The starting design is a 72-residue minibinder that lays its second helix across a largely helical face of maleylpyruvate isomerase from Nocardioides.

Target: MFVSVAHAVKPTHRSTFSRSTDSGPIVHPGGWPAGRWHDGDVTDLTRPSPDQIARADQSLVRTVDGLPDADYAGGSLLPDWTRGHVIAHLTLNAEGLAGVLHGAHLGQPQAMYASPEGRDADIAELATADPATLRERFLASTTQFADALGAMHEDDWAGRFERTPGGPEFALVNVALMRVRELEIHHADLDAGYSPADWPEDFRLLLLESMTKRPYPAPFTVRPTDLDRSWHYGEGEGGPVVSGTSYELGWWLTGRGAGEGLTTDAGTLPEVESW

Starting design: MTVEEFDEFIEELIEDFEKKVENSGLSEKTQEKIRREFYYDILYLKTSFYFPGPARFQEKHGIHSLKDLLNF

Backbone model:
Amino acid sequence: MFVSVAHAVKPTHRSTFSRSTDSGPIVHPGGWPAGRWHDGDVTDLTRPSPDQIARADQSLVRTVDGLPDADYAGGSLLPDWTRGHVIAHLTLNAEGLAGVLHGAHLGQPQAMYASPEGRDADIAELATADPATLRERFLASTTQFADALGAMHEDDWAGRFERTPGGPEFALVNVALMRVRELEIHHADLDAGYSPADWPEDFRLLLLESMTKRPYPAPFTVRPTDLDRSWHYGEGEGGPVVSGTSYELGWWLTGRGAGEGLTTDAGTLPEVESW
Amino acid sequence: MTVEEFDEFIEELIEDFEKKVENSGLSEKTQEKIRREFYYDILYLKTSFYFPGPARFQEKHGIHSLKDLLNF
Repeated sequence: MFVSVAHAVKPTHRSTFSRSTDSGPIVHPGGWPAGRWHDGDVTDLTRPSPDQIARADQSLVRTVDGLPDADYAGGSLLPDWTRGHVIAHLTLNAEGLAGVLHGAHLGQPQAMYASPEGRDADIAELATADPATLRERFLASTTQFADALGAMHEDDWAGRFERTPGGPEFALVNVALMRVRELEIHHADLDAGYSPADWPEDFRLLLLESMTKRPYPAPFTVRPTDLDRSWHYGEGEGGPVVSGTSYELGWWLTGRGAGEGLTTDAGTLPEVESW
Repeated sequence: MTVEEFDEFIEELIEDFEKKVENSGLSEKTQEKIRREFYYDILYLKTSFYFPGPARFQEKHGIHSLKDLLNF
């Protein structure tokens, strides 16, 4: 019953290729020559490794492929969204990113979505599809995105794209960061056995660092109990200190959960907006 | 290894796998399970190999920080 994408494991697939030292001269042990931004180098933390993305992708695909059809109509951890809605969003997001990459490769730049309203309408519509149909389109979208990456030539990465026409622009190289957050955050949103506690440490670091880029009504600092560093959010200095495990802090920073397990020196948690 | 060489490797891997499965004598249900896991591994290999592209571009063009990226 494999349609467009997925099937069985071969034990020897972890051959010499998976154990090669690197994929090219750009990837160095210790990362970029970012030593001049010691301890605060956002680039090092927000540039996911190929292995990080590949494992996030494979892990999510296994969860979705294993989700019983009857569970698609069940609620996710997102308000008003079923698991089908989350899978529909992931599908359309992967297709949109693939389209952005393909357009850049052809010299025909395109936005990720036709409009914000169109994006929301398409998610709602796809979420009503038969579970088998939605699952197969989701599986196909993951391969479509990977193939779009493979088709890119080096100079194609110079481009930029918009989420919707007239909206904010992003450099194409940001696609890696965008992809890994979609995979890991929404994998947890499915409420299908994968939780923020399952997030790998490198994703937790990436999430905490990348969330510093978002606006916050007031400044605050998070101090993970399981990591040897803190992060500051919002403009200005000062504000409360919020403590907890890295995954609890990450979950809360995305606007998810009520901050269960977190403590603060200020009596109430700072306000955050949904990611 | 070039993208073309990798693509050829993947095509050859898939071809060899499918021949083994077709000649396996296994039930259709078992073949389906084995195919599912194999293509999860293909997805992993493709993603792992292709994603260095953005990083290689950033390194070549001196994009080493979030500030550099935003100004690019």

The binder's Leu43 and Phe51 meet nonpolar side chains, while its Arg36 and Glu37 pair with the target's Asp65 and Arg62. All structures and binding outcomes here come from computation rather than measurement. Below, mutated residues belong to the binder, and the partners they touch belong to the target.

## Position 46

What does Lys46Arg do to a second-helix site that forms a salt bridge with Asp147?

Prediction: The modelled interaction gets stronger, and this becomes the working design. The bridge persists in a shifted pose, and arginine's broader charged group may suit the carboxylate better.

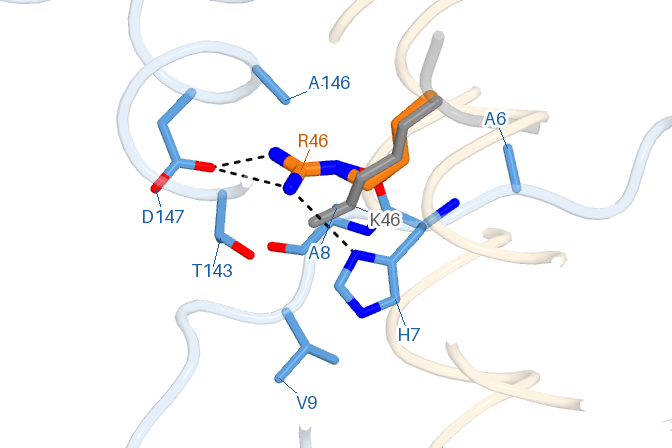
Lys46Arg near target Asp147, with the old side chain gray, the new one orange and target residues blue. In every panel, a dashed line is a polar contact in that particular model; the description keeps to bonds found in a majority of the models.

## Position 58

The binder's Gln58 rests against Arg47 and Val173. What follows from Gln58Met?

Prediction: Little changes, and the working design stays. Methionine, similar in length, keeps both partners.

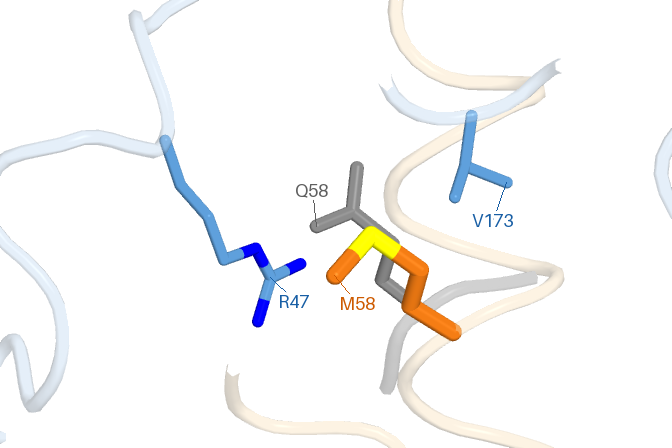
Gln58Met with target Arg47 and Val173.

## Positions 35 and 42

Neither Arg35 nor Ile42 steadily touches the target. Do Arg35Glu and Ile42Arg matter?

Prediction: The calculation disfavors the pair, which is dropped. Neither new residue finds a steady partner, so their contacts leave the decline unexplained.

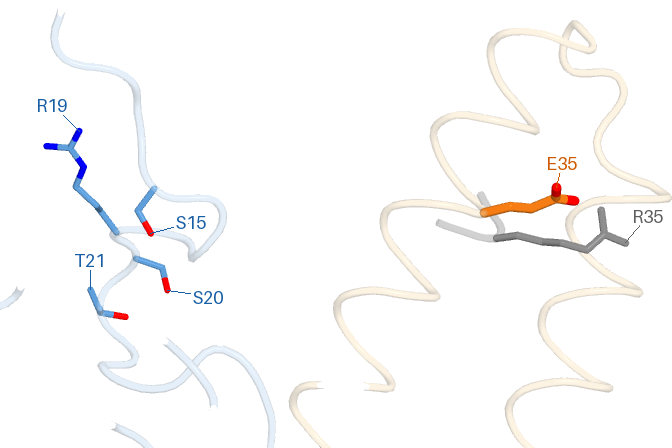
Arg35Glu with target Ser15, Arg19, Ser20 and Thr21.

## Positions 33 and 53

Lys33 has no steady partner, and Gly53 grazes Trp157. How do Lys33Ile and Gly53Asp fare?

Prediction: The modelled interaction weakens, so neither is kept. The binder sits differently, with Ile33 against Glu136 and Leu139 and Asp53 unpartnered. Either mutation could be responsible.

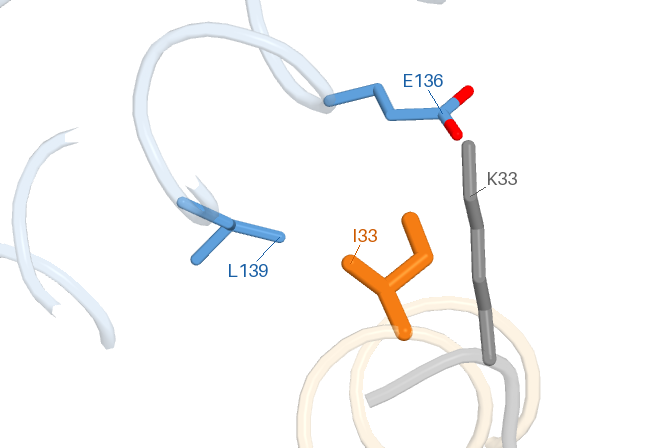
Lys33Ile with target Glu136 and Leu139.

## Position 41

Asp41 touches Ile26 and hydrogen-bonds to the target's Gln58. What happens with Asp41Leu?

Prediction: This candidate is disfavored by the calculation, and aspartate stays. Leucine only brushes Gln58 and cannot form the side-chain hydrogen bond, a likely source of the loss.

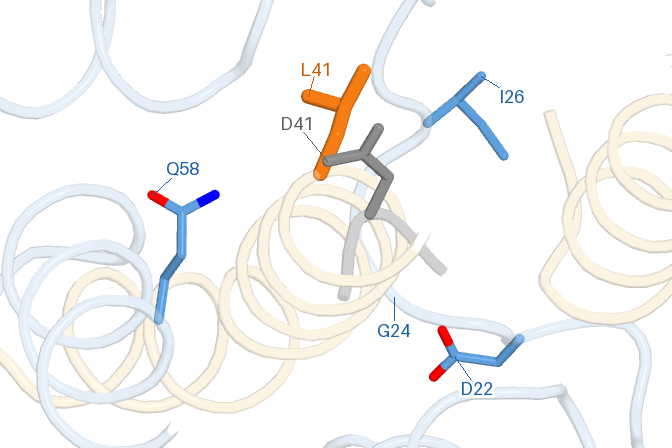
Asp41Leu near target Ile26 and Gln58.

## Positions 47 and 54

Thr47 contacts Ile53 and Ala54 and hydrogen-bonds to Asp57, while Pro54 leans on Trp157. What comes of Thr47Ile with Pro54Gln?

Prediction: A stronger modelled interaction carries both into the working design. Ile47 gives up the hydrogen bond but adds Phe145 and Ala146, suggesting that this patch suits a nonpolar group. Gln54 keeps Trp157 and hydrogen-bonds to the Val173 backbone. Their separate contributions are unknown.

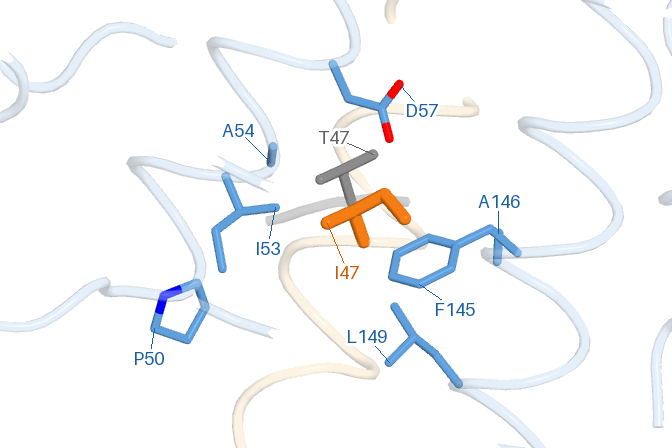
Thr47Ile among target Ile53, Ala54, Phe145 and Ala146.

## Positions 36 and 54

Arg36 now just reaches Asp65, and Gln54 engages Trp157 and Val173. What is the effect of Arg36Tyr plus Gln54Trp?

Prediction: The calculation strongly disfavors the pair, and it is discarded. No reliable placement emerges. Added bulk or lost polar contacts could be to blame, at either site.

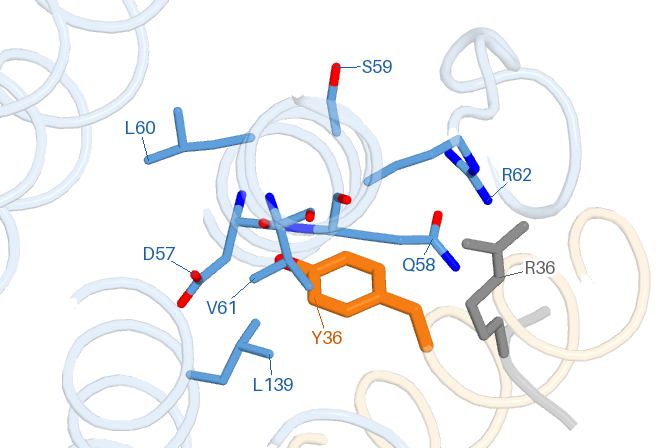
Arg36Tyr overlaid on the earlier pose, near target Gln58, Val61 and Arg62.

## Position 58 again

The binder's Gln58 now hydrogen-bonds to Arg47. How does Gln58Met fare in this setting?

Prediction: The modelled interaction gets much weaker, so glutamine stays. Methionine touches Arg47 and Val173 without that bond. The lost bond may contribute, and the earlier neutral result suggests that the cost depends on the surrounding design.

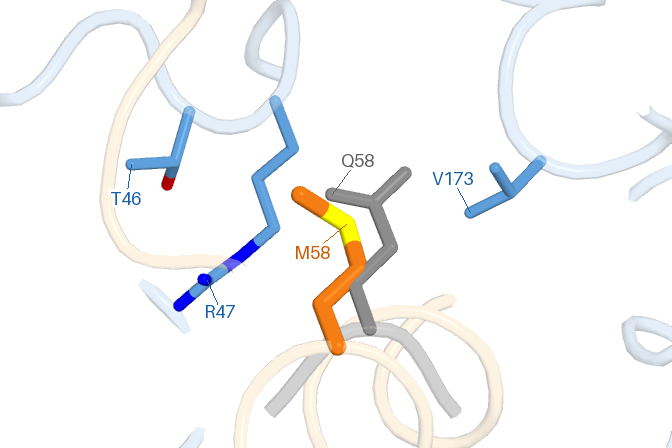
Gln58Met with target Thr46, Arg47 and Val173.

## Positions 8 and 43

Glu8, in the first helix, has no steady partner, while Leu43 nestles against Asp57, Val61 and Thr142. What about Glu8Val with Leu43Gln?

Prediction: The pair is heavily disfavored by the calculation and is dropped. Val8 remains unpartnered, Gln43 trades leucine's partners for Ala146, and the binder's Arg46 loses its salt bridge. A polar group probably fits poorly at 43, though that mutation is not tested alone.

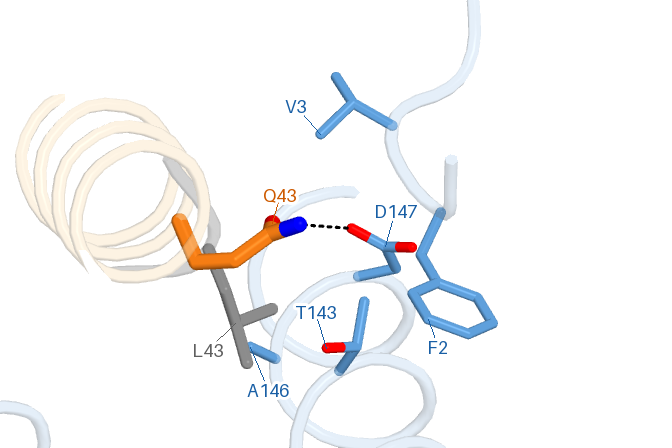
Leu43Gln near target Thr143, Ala146 and Asp147.

## Position 52

Pro52 lies against the target's Pro50. What does Pro52Gln bring?

Prediction: The calculation favors it, and it joins the working design. Gln52 keeps Pro50, which the binder's Ala55 now also reaches. Removing a proline may let the helix settle. The binder's Gln58 loses its hydrogen bond to Arg47, so that bond appears dispensable in this pose.

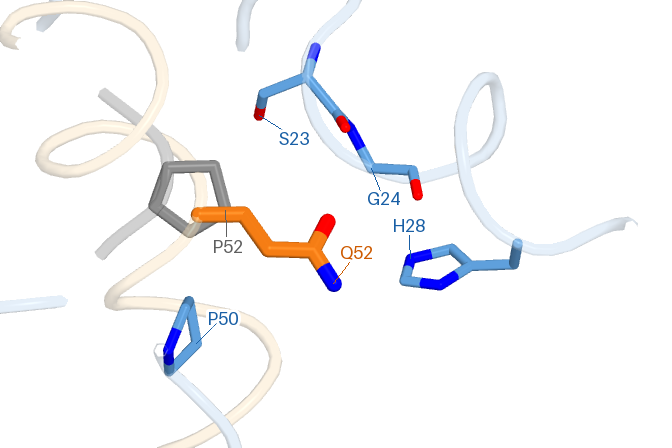
Pro52Gln beside target Pro50.

## Positions 36 and 44

Arg36 forms a salt bridge with Asp65. Tyr44 hydrogen-bonds to Asp51 and covers Ala54, Arg55 and Gln58. What results from Arg36Met and Tyr44Phe?

Prediction: The modelled interaction is far weaker, and both are set aside. The binder finds no dependable position. Each mutation removes a group that bonds to a target aspartate, so either or both may matter.

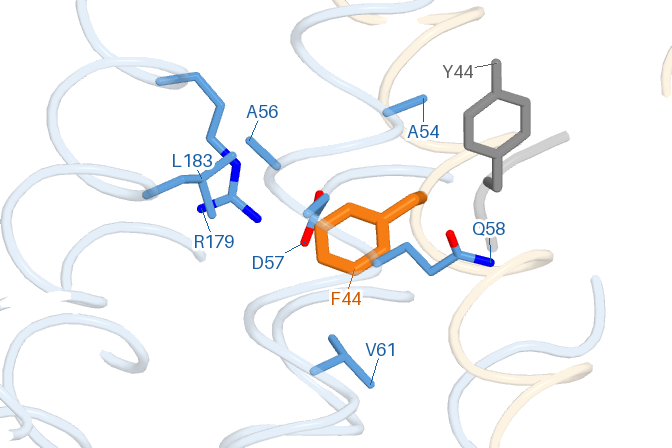
Tyr44Phe overlaid on the earlier pose, near target Ala54, Asp57 and Gln58.

## Position 70

Leu70, in the third helix, touches Lys213. How does Leu70Glu compare?

Prediction: The calculation shows no clear preference, and leucine stays. Glutamate adds a salt bridge to Lys213, perhaps offset as the binder's Phe72 loses its backbone hydrogen bond to Arg160.

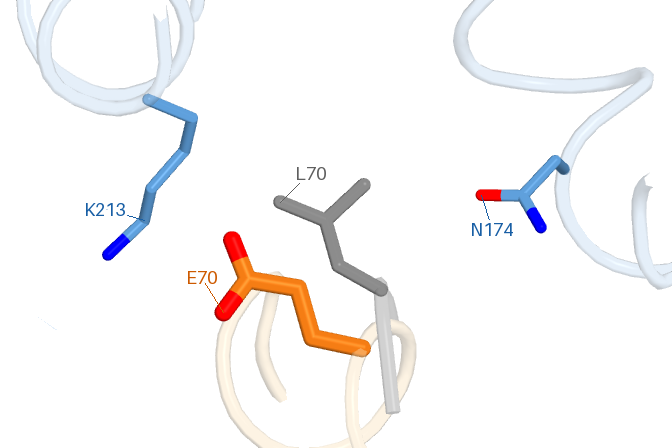
Leu70Glu with target Asn174 and Lys213.

## Position 32

Glu32 sits against Phe2, near the target's amino terminus. Does Glu32Asn make a difference?

Prediction: The modelled interaction weakens, so glutamate is retained. Asparagine still touches Phe2, but the binder's Phe72 loses its bond to Arg160 as the pose shifts. That also happens with the neutral Leu70Glu, leaving the cause unclear.

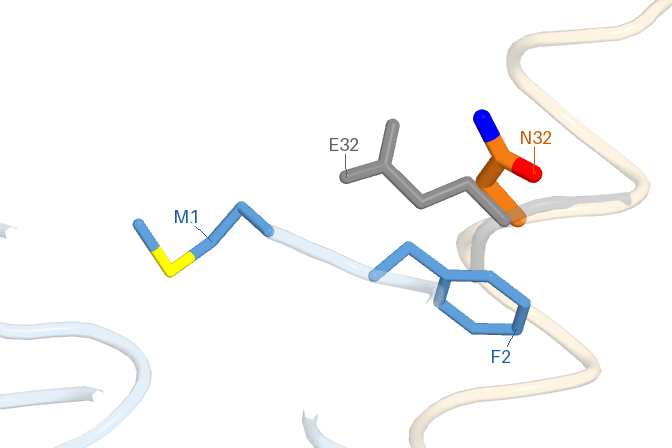
Glu32Asn with target Met1 and Phe2.

## Positions 39 and 48

Tyr39 spans Val5, Ala6, Val9 and Lys10, while Ser48 skims Pro50, Asp51 and Ala54. What do Tyr39Gln and Ser48Ala change?

Prediction: The modelled interaction holds about level, and the working design stays. Gln39 has no steady partner, and Ala48 lightly touches Pro50 and Ala54. Tyrosine's contacts may be dispensable, or alanine may compensate.

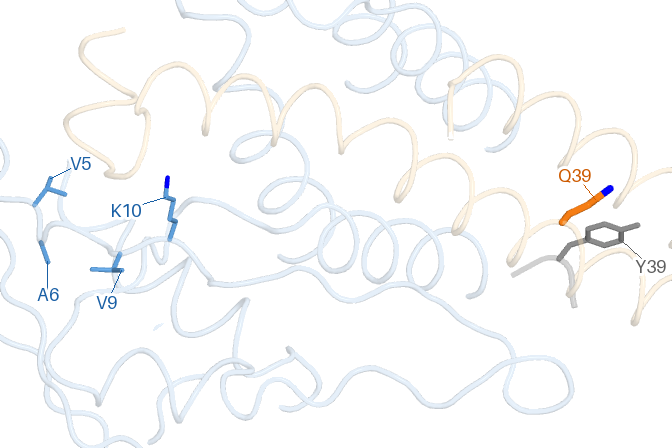
Tyr39Gln with target Val5, Ala6, Val9 and Lys10.

## What the target asks of a binder

The best design carries Lys46Arg, Thr47Ile, Pro52Gln and Pro54Gln. The calculation favors it by a wide margin over the start and places it confidently.

Final design: MTVEEFDEFIEELIEDFEKKVENSGLSEKTQEKIRREFYYDILYLRISFYFQGQARFQEKHGIHSLKDLLNF

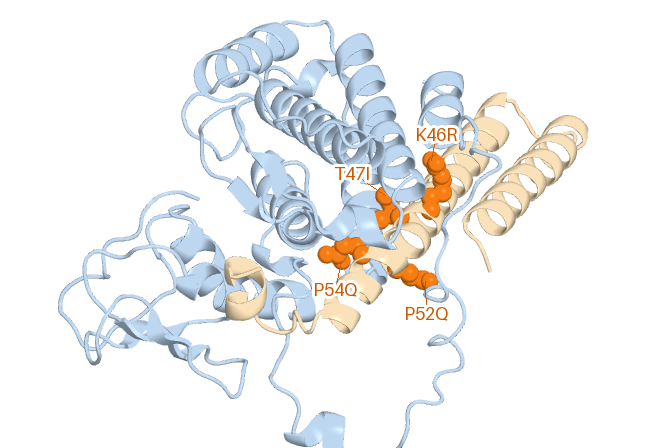
The final complex, with the target pale blue, the binder pale orange and mutated side chains as orange spheres.

The predictions favor a second helix with a nonpolar center: the binder's Leu43, Ile47 and Phe51 against the target's Ile53, Val61, Phe145 and Leu149. Around it, the favored design pairs binder Arg46 with target Asp147, Asp41 with Gln58, Arg36 with Asp65, and Tyr44 with Asp51. It also has glutamine in place of proline at binder positions 52 and 54. The evidence for binder positions 36, 43, 44, 47 and 54 comes only from paired mutations.

The predictions argue against leucine at binder position 41, asparagine at 32 and, in one setting, methionine at 58. More tentatively, they discourage a polar residue at 43, tryptophan at 54, and removing the charge at 36 or the hydroxyl at 44. An extra salt bridge at 70 brings no computed gain.